# Mutating a nanobody against a bacterial coiled-coil protein

A lone tryptophan stands out at this site, on a helical surface otherwise rich in lysines, acidic residues and small nonpolar side chains. The target is a bacterial coiled coil domain-containing protein, or possibly one domain of it, and the binder is a nanobody (VHH) of 114 residues.

Target sequence: MEKKDAYVVKMQAKLDEWSADIDRLEAKAKNAKADAQINYREQIEELQARRKLARERLMKMRESGTDAWADLKTGFEQAVDSLGDAIKAAKSRF

Starting nanobody: QVQLQESGGGLVQAGGSLRLSCAASGSTSRIVAMGWYRQAPGKQREFVAISARDRILYAGSVKGRFTISRDNAKNTVYLQMNSLEPEDTAVYYCNVLGRGRDYWGQGTQVTVSA

Here is the predicted structure of the unmutated complex.
Amino acid sequence: MEKKDAYVVKMQAKLDEWSADIDRLEAKAKNAKADAQINYREQIEELQARRKLARERLMKMRESGTDAWADLKTGFEQAVDSLGDAIKAAKSRF
Amino acid sequence: QVQLQESGGGLVQAGGSLRLSCAASGSTSRIVAMGWYRQAPGKQREFVAISARDRILYAGSVKGRFTISRDNAKNTVYLQMNSLEPEDTAVYYCNVLGRGRDYWGQGTQVTVSA
Repeated sequence: MEKKDAYVVKMQAKLDEWSADIDRLEAKAKNAKADAQINYREQIEELQARRKLARERLMKMRESGTDAWADLKTGFEQAVDSLGDAIKAAKSRF
Repeated sequence: QVQLQESGGGLVQAGGSLRLSCAASGSTSRIVAMGWYRQAPGKQREFVAISARDRILYAGSVKGRFTISRDNAKNTVYLQMNSLEPEDTAVYYCNVLGRGRDYWGQGTQVTVSA
């Protein structure tokens, strides 16, 4: 119980921080010239999809039983790593 | 890369108080959460308290006796430990979640004598 709850609190905070990053990138994209906006929009949509997947997996862990959540953790961490890498790459391009 | 410096441990009589500190330095702009764990001899490390954005959580065994707080300007987390009991005896570890990974301190010994 407490181990899962502490992990979920940490990961929710991480996803919230990355949501703020995605919002900042989206604002940059809207201020870009028209011919660049399509590329940036596609990249933002990909980030939003990855965030959705990570949030869904986190909610499944939160709702799971104490012992079962550990089995879901590996897939969640893969989604988190993928999202983090994609955000880092996007920040360097925008 | 985040470096953690823990302090404040020591020997105290039951019923006493200690305040632990953990200062983070280095690449601290993306610290998401800071917290405390502890490990008694022969036991698994266990959660004590965490401060993450607008959320604070305590282990049931310390709730009401321990208080976590942060000084974001100093990137420092504190654990005020009141009404200490012998079962609180453990090595206390600072844990910091940065953007990409957890960082752990070396630990500070807290010993509560009867």

The tryptophan is the target's Trp18. Numbering runs sequentially along each chain and follows no antibody scheme. All structures and effects on binding here are computed, and none has been tested in the laboratory.

Every mutation is in the nanobody. Each mutant is made from, and compared with, the best design so far, called the incumbent. The first incumbent is the starting sequence, which cannot be placed on the target with confidence.

## 1. Position 52

Changing alanine 52 to leucine in CDR2 gives a mutant that ranks lower than the incumbent. Leucine offers more nonpolar surface, but neither design docks reliably, so no contact explains the drop.

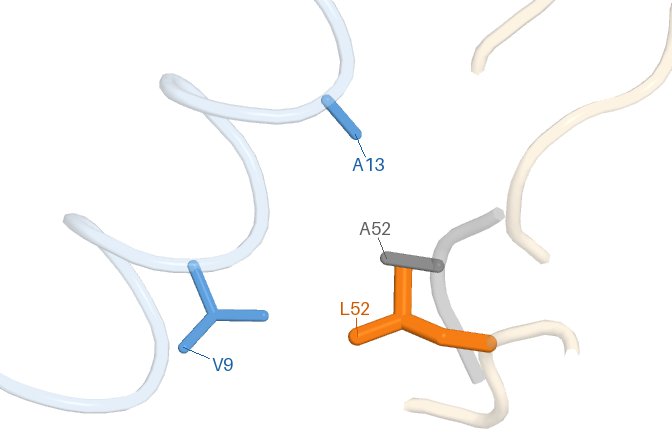
Alanine 52 to leucine beside the target's Val9 and Ala13, with the old side chain gray, the new one orange and target residues blue. Throughout, dashed lines are the polar contacts of just the one model drawn; the text counts only contacts that most of the models share.

## 2. Position 50

With isoleucine 50 to phenylalanine, also in CDR2, the design ranks lower. A branched aliphatic side chain becomes a larger, flat ring. The binding mode stays uncertain, leaving the cause unknown.

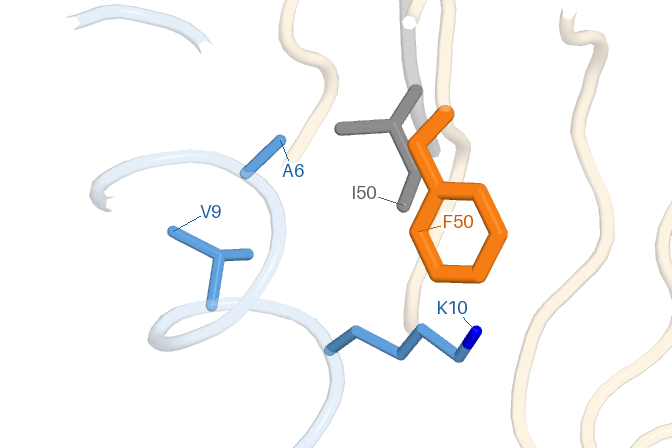
Isoleucine 50 to phenylalanine, with the target's Ala6, Val9 and Lys10.

## 3. Positions 53 and 102

Arginine 53 to glycine in CDR2, paired with aspartate 102 to tyrosine in CDR3, ranks lower. Each loop loses a charge, but without a dependable model of the complex neither mutation can be blamed.

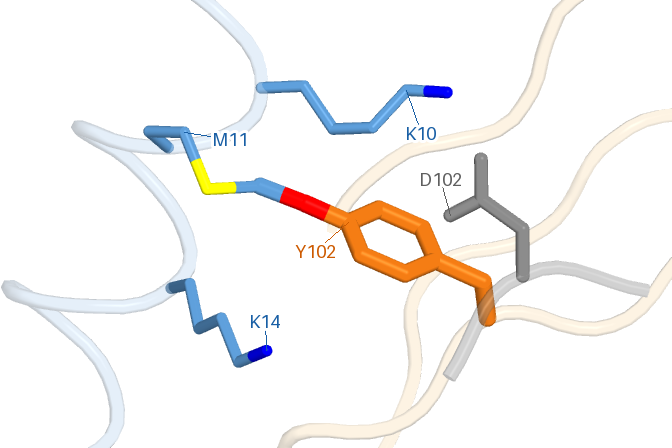
Aspartate 102 to tyrosine, with the target's Lys10, Met11 and Lys14.

## 4. Positions 30 and 99

This mutant combines arginine 30 to tyrosine in CDR1 with arginine 99 to phenylalanine in CDR3, and it ranks lower. Trading these positive charges for aromatic rings yields no settled interface from which to read a reason.

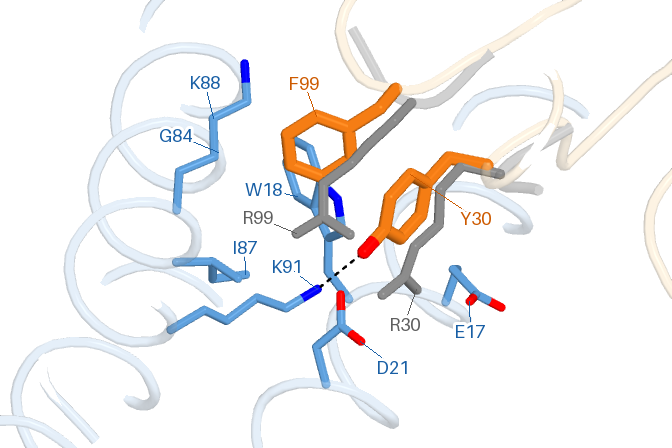
Arginine 30 to tyrosine and arginine 99 to phenylalanine, with target residues including Glu17, Trp18 and Asp21.

## 5. Positions 53 and 55

Arginine 53 to glutamine and arginine 55 to glycine together rank lower. CDR2 becomes less positive and presumably more flexible, while the nanobody's placement remains too doubtful to interpret.

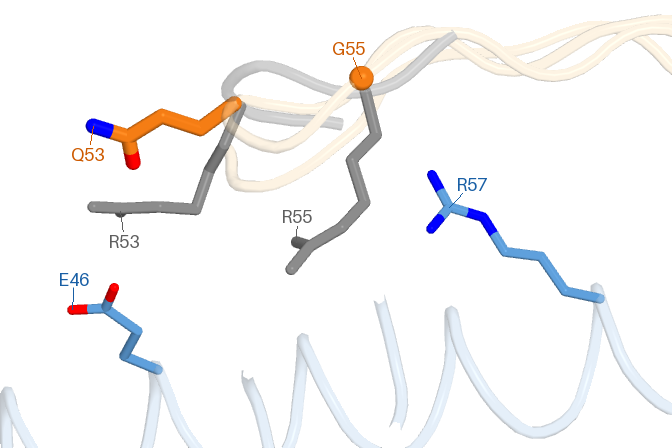
Arginine 53 to glutamine and arginine 55 to glycine near the target's Glu46 and Arg57, with the old binder laid onto the new pose.

## 6. Positions 50 and 57

Isoleucine 50 to phenylalanine returns alongside leucine 57 to alanine, and the pair ranks lower. Shortening another CDR2 side chain does not rescue the phenylalanine, and there are again no trustworthy contacts. The starting sequence is still the incumbent.

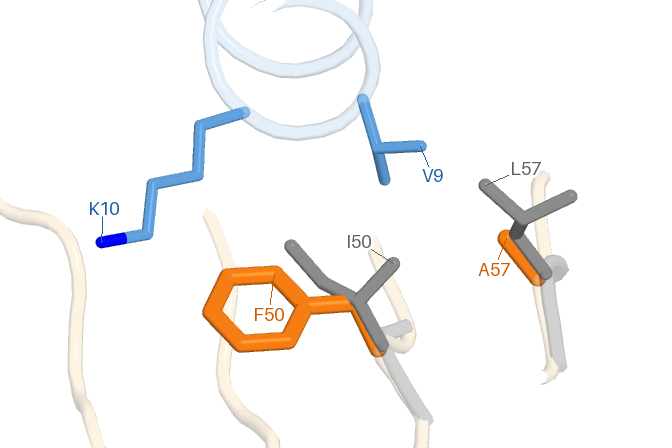
Isoleucine 50 to phenylalanine and leucine 57 to alanine near the target's Val9 and Lys10, with the old binder laid onto the new pose.

## 7. Position 53

Arginine 53 to lysine leaves the ranking about level. The positive charge is preserved, and the mutant can be placed on the target, although Lys53 only grazes the target's Asp16. The mutation is not kept.

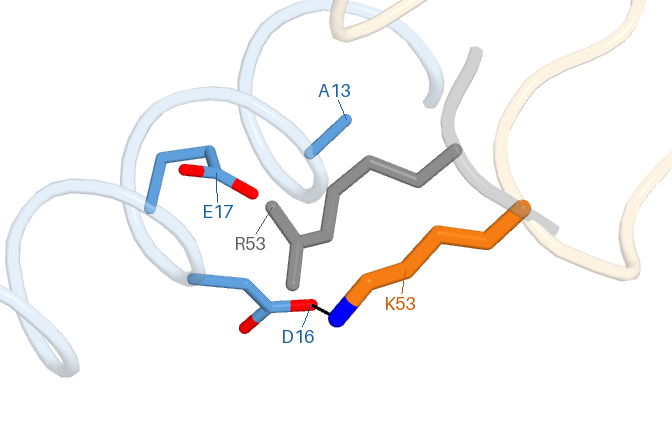
Arginine 53 to lysine, with the target's Ala13, Asp16 and Glu17.

## 8. Position 32

Valine 32 to isoleucine in CDR1 ranks higher. Where the valine had no assignable contacts, Ile32 rests against the target's Ala13, Lys14 and Glu17. Lysine and glutamate have hydrocarbon stems beneath their charged tips, and the extra carbon probably helps cover the nonpolar patch these form with the alanine. This mutant becomes the incumbent.

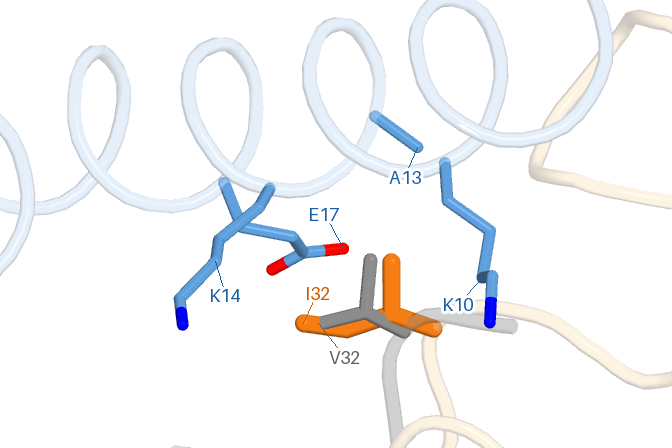
Valine 32 to isoleucine, with the target's Lys10, Ala13, Lys14 and Glu17.

## 9. Positions 32 and 53

Combining isoleucine 32 to lysine with arginine 53 to alanine ranks far lower. In the incumbent, Ile32 covers its patch, while Arg53 lies against the target's Ala13 and Asp16 and forms salt bridges with Asp16 and Glu17. The mutant has no reliable placement. A new charge close to the target's Lys14, the loss of the salt bridges, or both could be responsible.

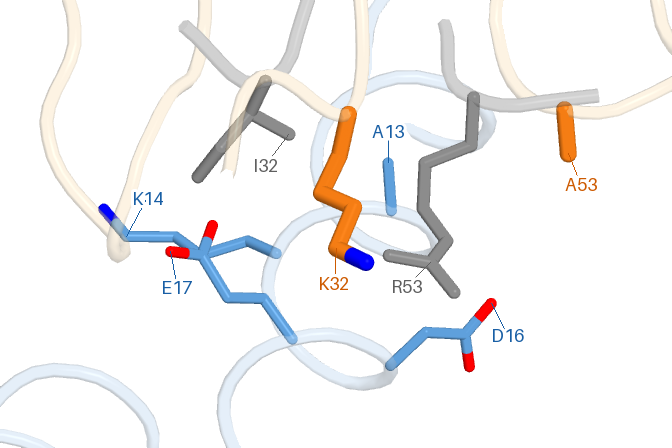
Isoleucine 32 to lysine and arginine 53 to alanine, with the target's Ala13, Lys14, Asp16 and Glu17.

## 10. Positions 32 and 50

The mutant carrying isoleucine 32 to leucine and isoleucine 50 to leucine ranks higher. Leu32 meets the same target residues as before: Ala13, Lys14 and Glu17. Ile50 reached only the target's Lys10, whereas Leu50 also lies against Ala6 and Val9.

Leucine branches farther from the backbone than isoleucine, which may let it spread along this part of the helix. The wider contact suggests a contribution from position 50, but neither mutation is tested alone. Both pass into the new incumbent.

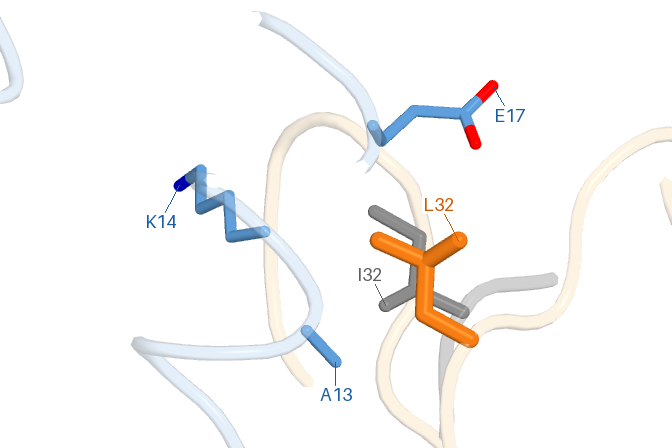
Isoleucine 32 to leucine, with the target's Ala13, Lys14 and Glu17.

## 11. Positions 50 and 97

Leucine 50 to alanine, together with leucine 97 to aspartate in CDR3, ranks far lower. Both leucines had pressed against the target's Lys10, with Leu50 also covering Ala6 and Val9, and the mutant no longer docks convincingly. Although aspartate could in principle pair with lysine, the result suggests that nonpolar cover matters around this lysine's stem. The share of each mutation is unknown.

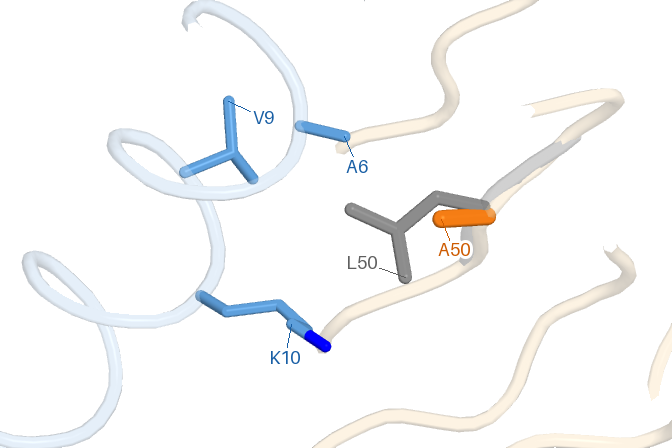
Leucine 50 to alanine near the target's Ala6, Val9 and Lys10, with the mutant laid onto the earlier design's pose.

## 12. Position 55

After arginine 55 to valine, the design ranks about the same. Both side chains lean on the target's Val9, so the arginine's charge seems to add little here. The incumbent keeps Arg55.

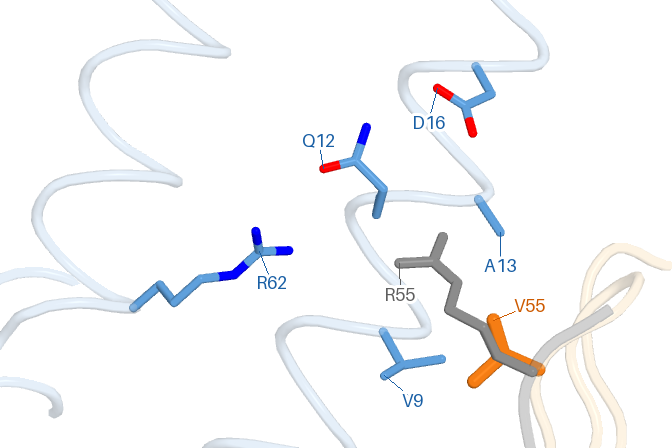
Arginine 55 to valine, with the target's Val9, Gln12, Ala13, Asp16 and Arg62.

## 13. Positions 99 and 100

Arginine 99 to tyrosine and glycine 100 to tryptophan, neighbors in CDR3, together rank far higher. Arg99 had formed salt bridges with the target's Glu17 and Asp21, but sat near the like charge of Lys91. Tyr99 lies against Glu17, Trp18 and Asp21, hydrogen bonds to Asp21 and Lys91, and makes a backbone hydrogen bond with Trp18. The nanobody's Arg30 also gains a salt bridge with Asp21.

Gly100 had only brushed the target's Lys14. Trp100 makes a backbone hydrogen bond with that residue and settles against Trp18, Gly84, Ile87 and Lys88, reaching across to another helical stretch.

The rings probably help by burying surface around Trp18, where Gly84, having no side chain, leaves room. Tyrosine's hydroxyl can also bond to both acidic and basic neighbors. Credit belongs to the pair, and mutant 4 cautions that a ring at position 99 does not help in every setting. Both mutations are carried forward.

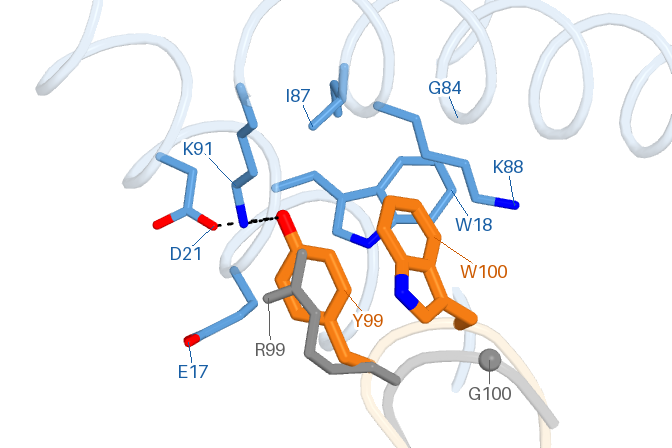
Arginine 99 to tyrosine and glycine 100 to tryptophan, with the target's Glu17, Trp18, Asp21, Gly84, Ile87, Lys88 and Lys91.

## 14. Positions 50 and 59

A mutant with leucine 50 to asparagine and alanine 59 to asparagine, both in CDR2, ranks far lower. Its placement becomes uncertain. Ala59 had only skimmed the target's Glu2, whereas Leu50 covered Ala6, Val9 and Lys10. A polar amide on that largely nonpolar patch is the likelier cause, though it is not isolated.

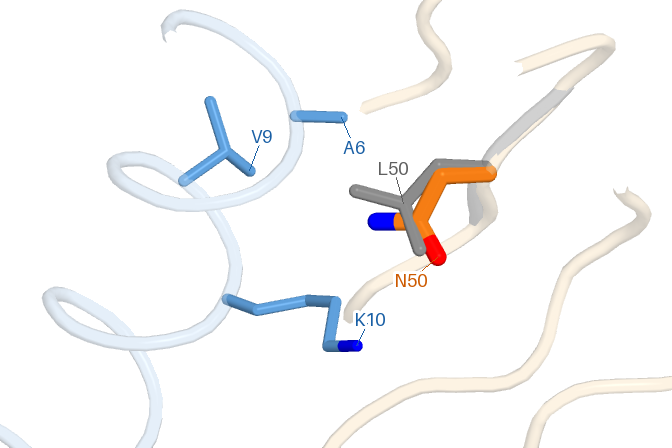
Leucine 50 to asparagine near the target's Ala6, Val9 and Lys10, with the mutant laid onto the earlier design's pose.

## 15. Position 102

Aspartate 102 to tyrosine, this time alone, ranks far lower. Asp102 formed a salt bridge with the target's Lys10. Tyr102 instead rests against Lys10 and Met11, and the nanobody's Tyr37 gains a hydrogen bond to Lys10. These new contacts apparently cannot replace the charge pair. A lysine hemmed in by nonpolar side chains plausibly needs a negative partner at its tip.

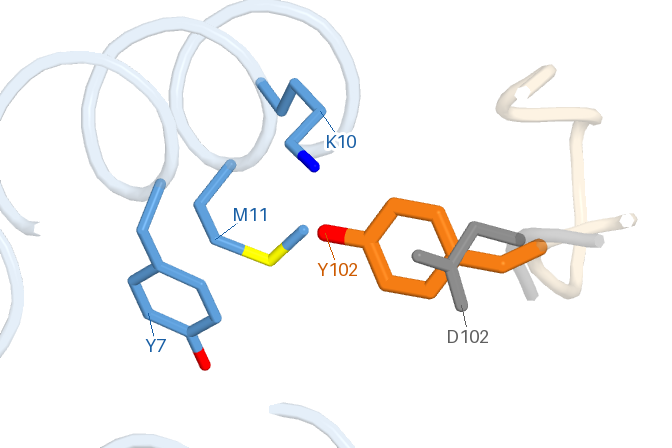
Aspartate 102 to tyrosine, with the target's Tyr7, Lys10 and Met11.

## 16. Positions 95 and 100

With asparagine 95 to tryptophan and tryptophan 100 to serine, both in CDR3, the design ranks far lower. Asn95 had hydrogen bonded to the target's Lys10, and Trp100 had spanned Trp18, Gly84, Ile87 and Lys88. No credible binding mode remains. Serine is too small to cover that surface, and a bulky ring at position 95 may crowd the lysine, so either could account for the fall.

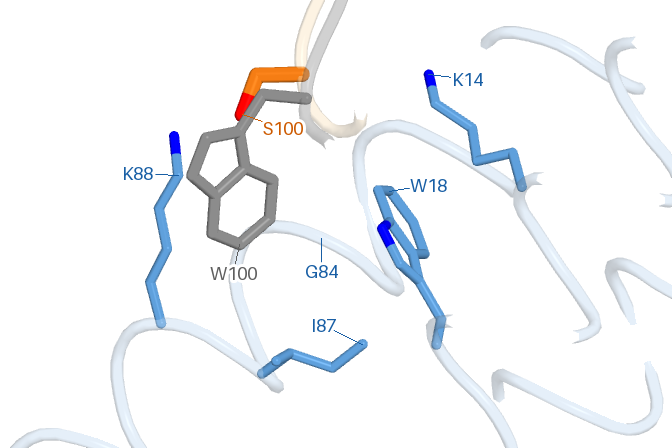
Tryptophan 100 to serine near the target's Lys14, Trp18, Gly84, Ile87 and Lys88, with the mutant laid onto the earlier design's pose.

## 17. Positions 30 and 50

Arginine 30 to glycine plus leucine 50 to glutamate ranks far lower. Arg30 had formed salt bridges with the target's Glu17 and Asp21, despite lying near the positive Arg24 and Lys91. The mutant gives up that side chain, puts a charge where Leu50 covered Ala6, Val9 and Lys10, and cannot be positioned confidently. Both changes may be costly.

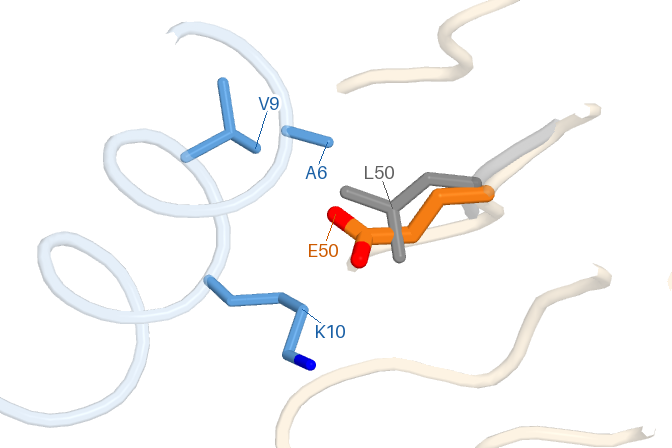
Leucine 50 to glutamate near the target's Ala6, Val9 and Lys10, with the mutant laid onto the earlier design's pose.

## The best design

Mutant 13 is the best overall. It ranks far higher than the start and has a confidently modeled interface. Its differences from the start are valine 32 to leucine, isoleucine 50 to leucine, arginine 99 to tyrosine and glycine 100 to tryptophan.

Final sequence: QVQLQESGGGLVQAGGSLRLSCAASGSTSRILAMGWYRQAPGKQREFVALSARDRILYAGSVKGRFTISRDNAKNTVYLQMNSLEPEDTAVYYCNVLGYWRDYWGQGTQVTVSA

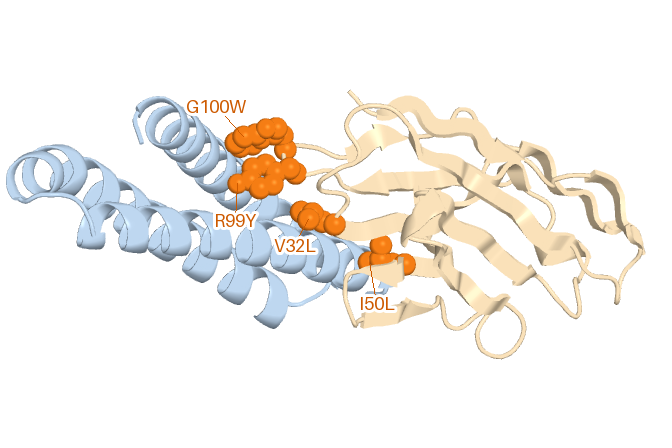
The whole final complex, with the target pale blue, the nanobody pale orange and side chains that differ from the start as orange spheres.

## What this target wants

The predictions favor large aromatic side chains around the target's Trp18. The nanobody's Tyr99 and Trp100 supply them as a pair, with tyrosine bonding to Asp21 and Lys91 and tryptophan reaching Gly84, Ile87 and Lys88.

Along the helix, they favor medium aliphatic side chains: Leu32 against the target's Lys14 and Glu17, and Leu50 across Ala6, Val9 and Lys10. The nanobody's Phe47 and Leu57 extend this cover, while position 55 accepts either arginine or valine.

Charges appear useful where they have partners. The target's Lys10 is held by the nanobody's Asp102, Asn95 and Leu97, and of these the aspartate has the most direct support. The nanobody's Arg30 and Arg53 face the acidic patch around the target's Glu17.

The predictions argue against trading Asp102 for a ring. Less firmly, because these mutations came in pairs, they also argue against shrinking Trp100, stripping Arg30 or Arg53, putting a charge at position 32 or 97, or making position 50 small, polar or charged.